# Fitting a nanobody to a Microbacterium imine deaminase

How does a binder grip a helix whose exposed face offers mostly small side chains, with a glutamate among them? Alanine, valine and threonine provide little surface to bury, while a carboxylate is costly to cover without a hydrogen-bond partner. That is the problem at this site on a reactive intermediate/imine deaminase from an unclassified Microbacterium. Every structure and outcome here is a computational prediction, and none comes from an assay.

Target sequence: MGDITYLGAREDRNFTPAVIAGGLVHVSGQASVDLETGAIISGTFEEEMRRCVANLETLLVAAGSSLRHVVRIGAFVTAEDQIPEYNRIYRELFAHPRPARTTWVSPLESVKVELDAVAVLARP

Starting nanobody (VHH): QVQLQESGGGLVQAGGSLRLSCAASGRNLYTLPTGWFRQAPGKEREFVAAILESLGIRNYADSVKGRFTISRDNAKNTVYLQMNSLKPEDTAVYYCAAHRNPVTTRTEFYWGQGTQVTVSS

The two are predicted to dock like this:
């Protein structure tokens, strides 16, 4: 049976930043935050989405993976009128062939977009 | 922008230890995934270990778990790989790498020049 590796787990955290199991990396939802302090960094939708994806990539790389190895994206945006901009930026950041994806329109407390990911390990 | 300088490689007998260092200039590595890859002759480059100090993350390849330890000295902006219980199979060129957190998607890592580790039986 495969081992499970919990990257960045702490008893005082409600979630683990990244979990490796069965050759897959599961990354908790990322948003426009400073990864060191957890502080929200507000901006335009584009600024927040780019930071969100940069944070996602940071965790994937620490887990031995990369954006190129993402197989599934879950995304939350706050309004339907953001979808065209979200898709434009998404197509720039995720090259063909793109991951499986679900996008929800849902309130987010203090951010404009949040993404989680599943990736395969990028071990050569 | 970031330059990485490895040191600490060499020849060592099986069962021995070495400590590799990776000194960075140009940027603080505290918030960047940083780590080590290795490449043996005729083989593909493989992941060895990574540290993301700001989140307290240390990750190891299965083949080195329990034998190698990655660490960081914040004051020196330097990442270390302590390699214990070395085996002939650990013989490789070891490369330091730091994630290039891109505004673009073009390049994902800064790489050092590599340092040779040779483990004799």
């Amino acid at each position: 049976m495969g081992d499970i590796t919990y990257l960045g787990a702490r008893e005082d955290r409600n979630f683990t930043p990244a979990v490796i199991a069965g050759g897959l990396v599961h990354v908790s939802g990322q948003a426009s935050v400073d990864l060191e302090t957890g502080a929200i960094i507000s901006g335009t939708f584009e600024e927040e989405m780019r930071r969100c994806v940069a944070n996602l990539e940071t965790l994937l790389v620490a887990a031995g993976s990369s954006l190129r190895h993402v197989v599934r994206i879950g995304a939350f945006v706050t309004a339907e009128d953001q979808i065209p901009e979200y898709n434009r930026i998404y197509r720039e950041l995720f090259a063909h062939p793109r991951p499986a994806r679900t996008t929800w329109v849902s309130p987010l407390e203090s951010v404009k977009v949040e993404l989680d990911a599943v990736a395969v390990l990028a071990r050569p | 922008q970031v330059q990485l300088q490895e040191s600490g490689g060499g020849l060592v007998q099986a069962g021995g230890s070495l400590r590799l260092s990776c000194a960075a200039s140009g940027r603080n590595l505290y918030t960047l995934p940083t780590g080590w890859f290795r490449q043996a002759p005729g083989k593909e480059r493989e992941f060895v270990a990574a540290i993301l100090e700001s989140l307290g993350i240390r990750n190891y390849a299965d083949s080195v778990k329990g034998r190698f330890t990655i660490s960081r000295d914040n004051a020196k902006n330097t990442v270390y790989l302590q390699m214990n219980s070395l085996k002939p199979e650990d013989t490789a060129v070891y490369y330091c790498a730091a994630h290039r957190n891109p505004v673009t998607t073009r390049t994902e890592f800064y790489w050092g020049q590599g340092t040779q580790v040779t483990v004799s039986s």

Residues are numbered sequentially along each chain, not by an antibody scheme. In the starting model, the target helix presents E57, T58, V61 and A62 to the binder's P33, L52, H99 and F109. The binder's I57 and N59 lie against the target's strand residue L7, while its Y30, S54 and L55 meet the target loop bearing L35 and E36. Each candidate is compared with the parent, the best design so far. Swaps always refer to binder residues.

## Y30->N + I57->Y

What happens with a smaller residue in CDR1 and a larger one in CDR2? The pair is predicted to be severely damaging. In the parent, Y30 rests on target E36, and I57 on target L7 and G8. The candidate has no reliable docked structure, so neither new contacts nor blame can be assigned.

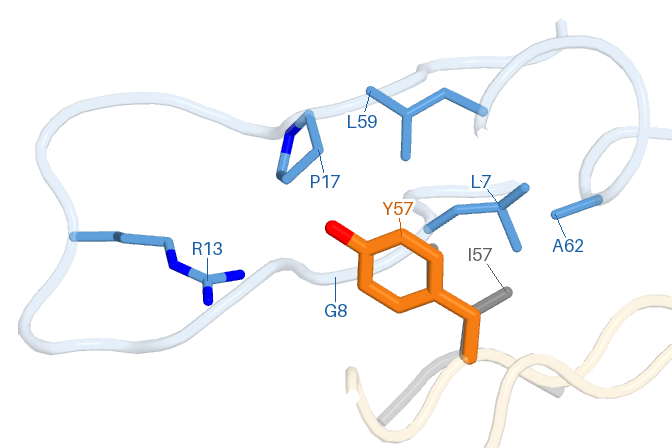
I57->Y near target L7, G8 and A62, with the old side chain gray, the new one orange and target residues blue. Each close-up shows one of several predicted models, with close polar atoms joined by dashes; the text follows the consensus of the predictions, so the two can differ.

## Y30->H

Can histidine stand in for this CDR1 tyrosine? The swap is predicted to be tolerated, with no clear gain, and the parent stays. Where Y30 leans on target E36, H30 forms a hydrogen bond to it. One useful contact may simply replace another.

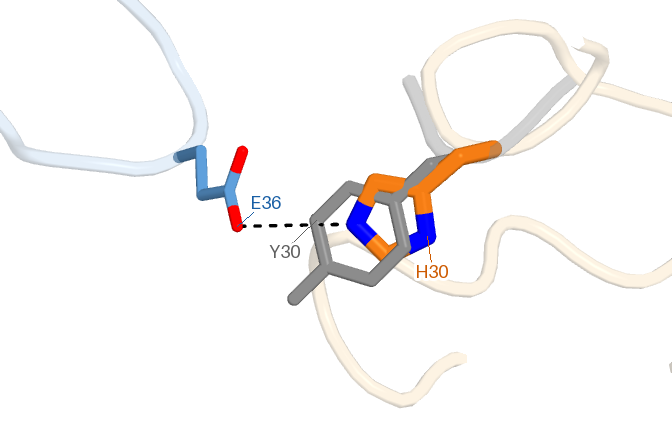
Y30->H beside target E36.

## L52->F + R58->G

How does CDR2 respond to gaining a ring and losing an arginine? This candidate underperforms badly in silico. L52 had sat against target T58 and A62, while R58 only grazed target L7, and now the binder cannot be placed with confidence. The ring could crowd the helix, or glycine could loosen the binder's backbone.

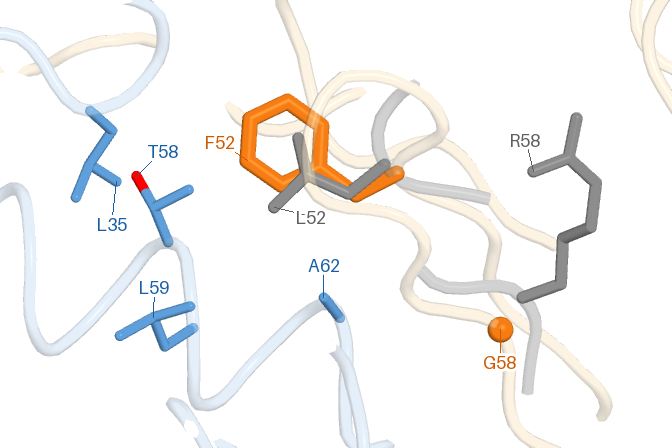
L52->F + R58->G, with target L35, T58, L59 and A62.

## L52->I

Does it matter where a side chain branches? Here the change is predicted to be harmful. I52 still meets target T58 and A62, but binder P33 loses its contact with A62, and framework F47 picks up target G64. Branching nearer the backbone may alter how the binder sits on the helix.

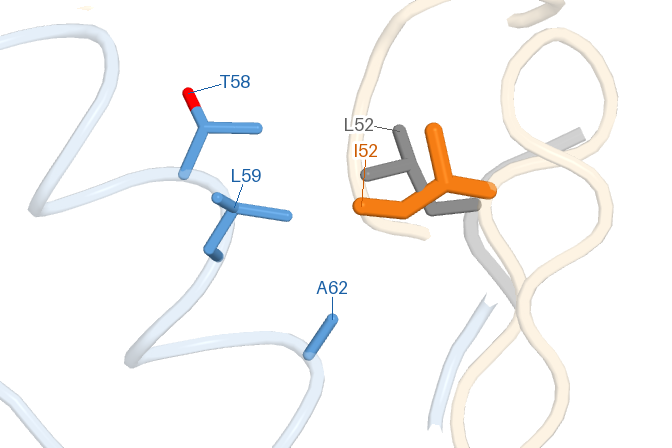
L52->I beside target T58, L59 and A62.

## L52->F + E108->Y

What about phenylalanine at 52 together with a tyrosine in CDR3? The prediction is again heavily damaging, and no dependable complex emerges. E108 has no lasting target contact in the parent, whereas L52 lies on the helix. Suspicion falls on F52, shared by two poor candidates, although it is never tested alone.

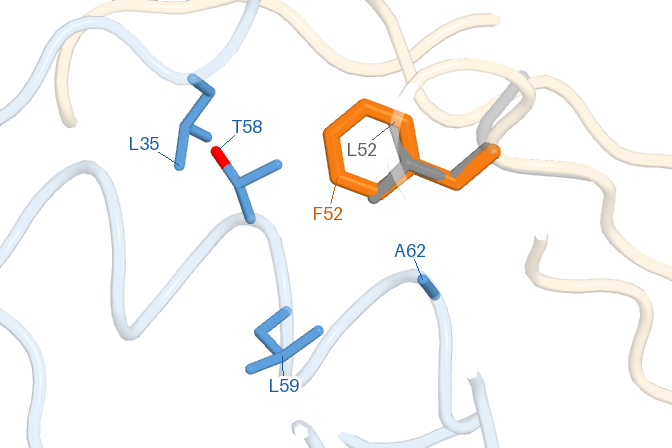
L52->F with target L35, T58, L59 and A62.

## A50->K

Is lysine an option at this CDR2 position? It is predicted to be very harmful. A50 just brushes target A62, and with K50 the binding geometry becomes uncertain. A long, charged side chain probably finds neither room nor a partner there.

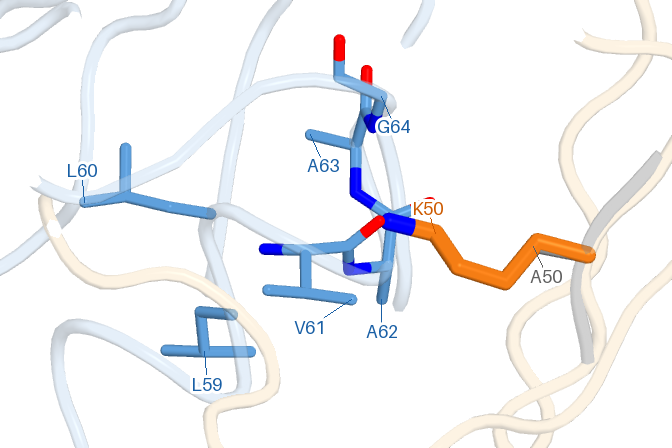
A50->K laid onto the parent's pose, near target V61, A62, A63 and G64.

## E108->P

What does proline do at this point in CDR3? The candidate underperforms in silico. Neither E108 nor P108 holds a steady contact with the target, so the contacts do not explain the loss. Proline may restrict the loop's shape unfavorably.

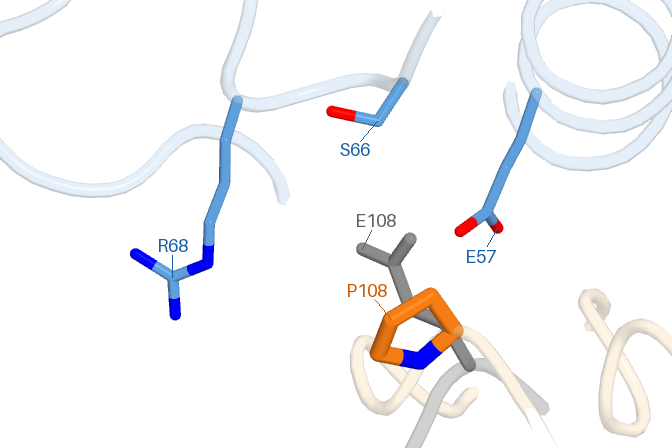
E108->P with target E57, S66 and R68.

## L52->R

Can arginine take over from this CDR2 leucine? A strongly damaging effect is predicted, with no trustworthy placement of the binder. L52 covers target T58 and A62, and neither can balance a positive charge. Both the length and the charge of arginine plausibly work against it.

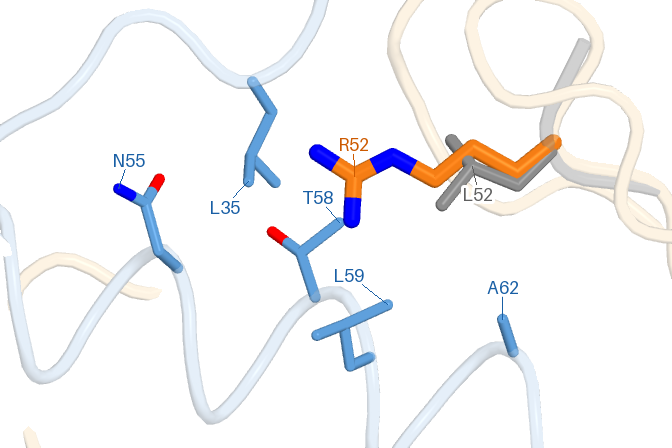
L52->R laid onto the parent's pose, near target L35, T58, L59 and A62.

## L52->V + E108->D

What if two side chains each lose a carbon? The candidate falls far behind the parent in silico, and its docking is unresolved. Valine may fail to reach target T58 and A62 as leucine does, but a contribution from D108 cannot be excluded. Taken together, the variants at 52 suggest a space suited to leucine's particular shape.

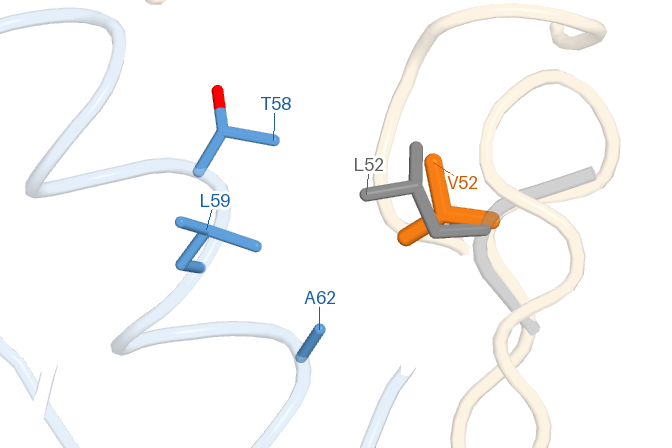
L52->V beside target T58, L59 and A62.

## P33->K + I57->L

How does a lysine in CDR1 fare alongside an isomer swap in CDR2? The combination is predicted to be highly harmful, leaving no credible complex. P33 had nestled against target T58, V61 and A62, and I57 against L7 and G8. Lysine on that largely nonpolar patch is a reasonable suspect, but the swaps are not separated.

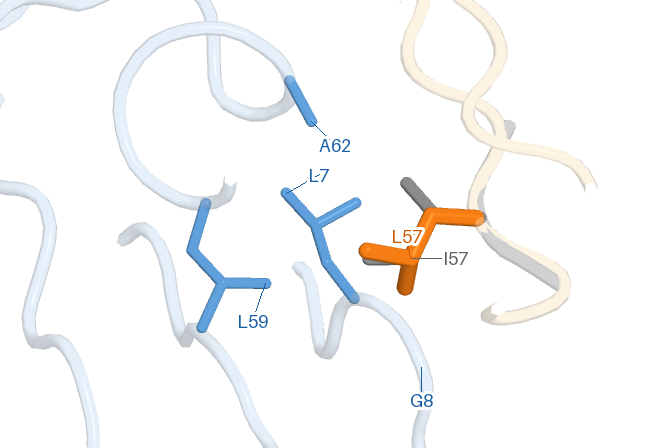
I57->L laid onto the parent's pose, near target L7, G8, L59 and A62.

## L55->F

What does an aromatic ring do at position 55 of CDR2? It is predicted to be advantageous, and this candidate becomes the parent. L55 touched only target L35. F55 keeps that contact, reaches P17 and L59, and makes a backbone hydrogen bond with target R13. The broader ring appears to fill a hydrophobic recess beside the helix.

Elsewhere, binder T31 gains target L35 and I57 gains A62. Binder S54 lets go of E36, and H99 loses its hydrogen bond to E57, losses that the gains seem to outweigh.

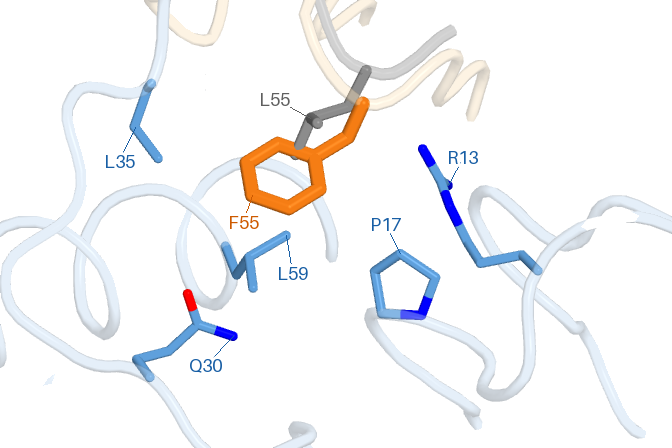
L55->F among target R13, P17, Q30, L35 and L59.

## N101->P + V103->G

What comes of putting both proline and glycine into CDR3? The pair outperforms the parent in silico and is carried forward with F55. Neither position steadily touches the target before or after, so contacts offer no explanation. Proline restricts the backbone and glycine permits unusual turns, and either or both could favor a useful loop shape.

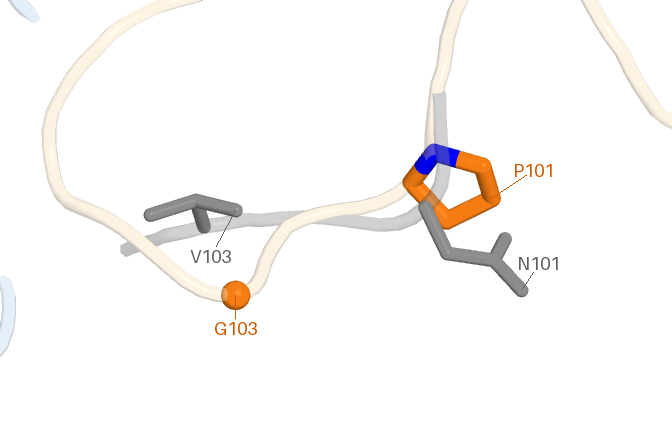
N101->P + V103->G, with no target residue close enough to be drawn.

## N59->H

Can histidine replace this CDR2 asparagine? The swap is predicted to be very damaging. N59 lies against target L7 and hydrogen-bonds to the backbone of A62. H59 touches L7 and A63 but lacks that bond; the binder also shifts, and its F109 loses target V61. The small amide probably fixes the binder's position at the end of the helix.

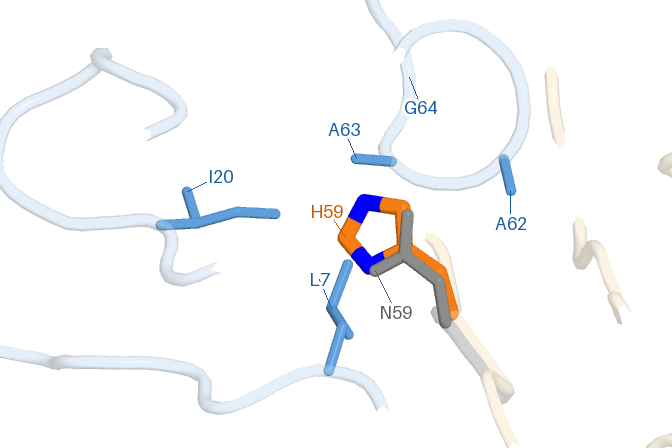
N59->H near target L7, I20, A62, A63 and G64.

## T107->H

And histidine in CDR3? It is predicted to be harmful. T107 only skims target E57, V61, S66 and L67, while H107 settles against L67. The firmer contact does not account for the outcome, though the ring might disturb the surrounding loop.

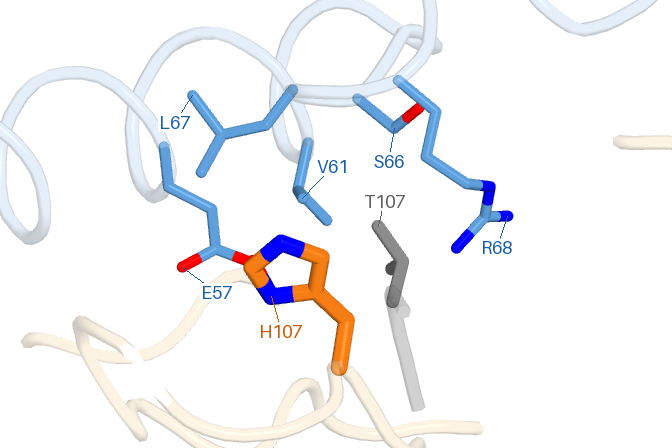
T107->H near target E57, V61, S66, L67 and R68.

## I57->R

Does arginine suit position 57 of CDR2? The candidate underperforms by a wide margin in silico. I57 spans target L7 and A62, whereas R57 yields no convincing bound arrangement. This nonpolar spot seems to suit isoleucine, though the earlier tyrosine and leucine variants are weaker evidence because each came with a second swap.

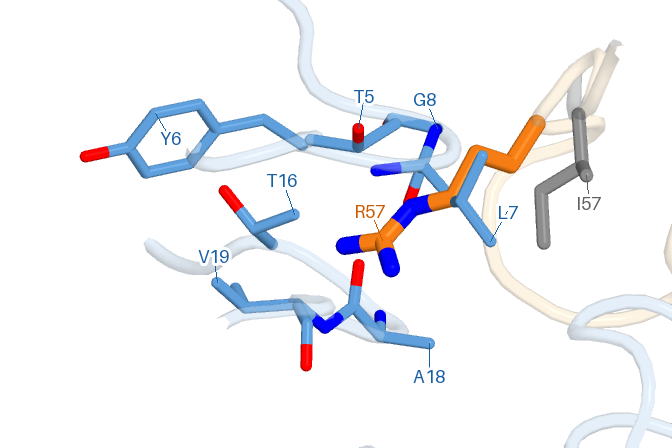
I57->R laid onto the parent's pose, near target T5, Y6, L7 and G8.

## P102->T + R106->E

What follows from exchanging a proline and reversing a charge in CDR3? The pair is predicted to be helpful and gives the new parent. P102 rested on target A54, while T102 hydrogen-bonds to target E57 through both backbone and side chain. Binder G103 adds a backbone bond to E57, and T105 now lies against target L67 and R68.

Unlike proline, threonine has a backbone NH and a hydroxyl to offer a carboxylate. E106 only grazes E57, and R106 had no steady contact. The new bonds suggest a role for T102, but the gain belongs to the pair.

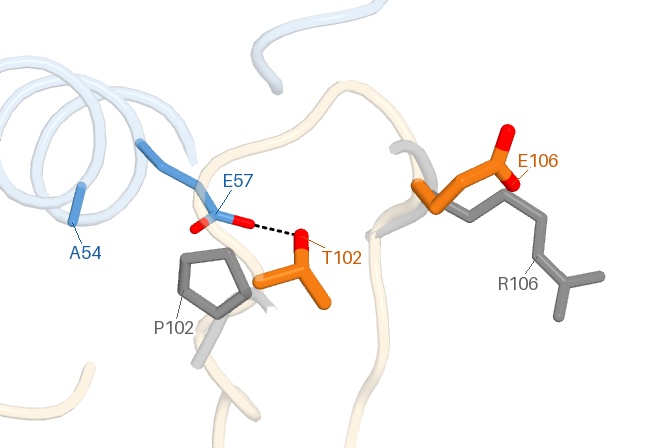
P102->T + R106->E with target A54 and E57.

## T31->A + F55->Y

What if CDR1 gives up a hydroxyl and CDR2 acquires one? The pair is predicted to be harmless but no better, so the parent stays. A31 touches target L35 and E36 just as T31 does. Y55 keeps the contacts of F55 and adds a hydrogen bond to target Q30, while binder I57 loses A62. These changes may offset one another.

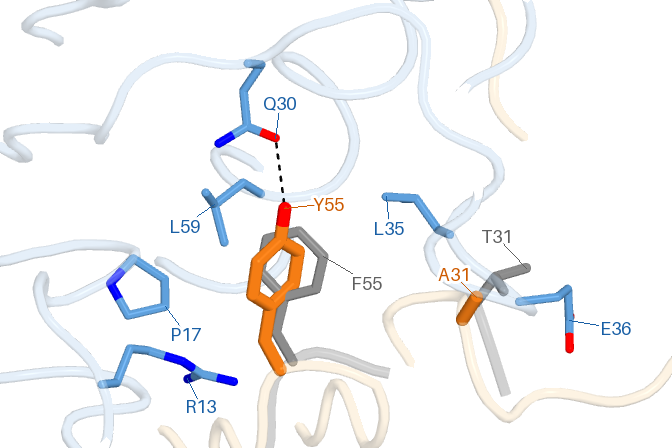
T31->A + F55->Y with target R13, P17, Q30, L35, E36 and L59.

## The resulting design

The best design carries L55->F + N101->P + P102->T + V103->G + R106->E. It far outperforms the starting nanobody in silico, and its interface is modelled with confidence.

Final sequence: QVQLQESGGGLVQAGGSLRLSCAASGRNLYTLPTGWFRQAPGKEREFVAAILESFGIRNYADSVKGRFTISRDNAKNTVYLQMNSLKPEDTAVYYCAAHRPTGTTETEFYWGQGTQVTVSS

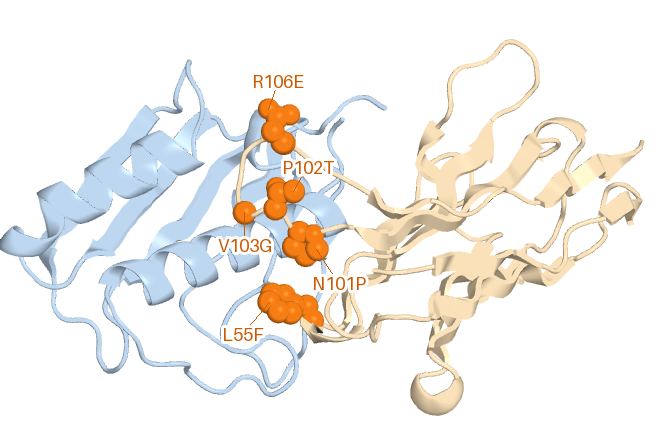
The whole final complex, with the target pale blue, the binder pale orange and side chains that differ from the start as orange spheres.

## What this target wants from a binder

The predictions favor a close, nonpolar fit over target T58, V61 and A62, supplied by binder P33, L52 and F109, with leucine preferred at 52. Beside them, I57 covers target L7 and A62, and the amide of N59 bonds to the backbone of A62. An aromatic ring at 55 suits the recess formed by target P17, L35 and L59. At the edge, target E36 accepts either tyrosine or histidine at binder position 30.

For target E57, the predictions favor hydrogen-bond donors. The final model provides these through H99, T102 and the backbone of G103, in a CDR3 that also carries P101 and E106 and rests T105 on target L67 and R68.

They disfavor long, positively charged side chains at binder positions 50, 52 and 57, and possibly 33, as well as histidine at 59 or 107 and proline at 108. An added contact alone does not guarantee better predicted binding, so each swap is best judged together with what the rest of the interface gains or loses.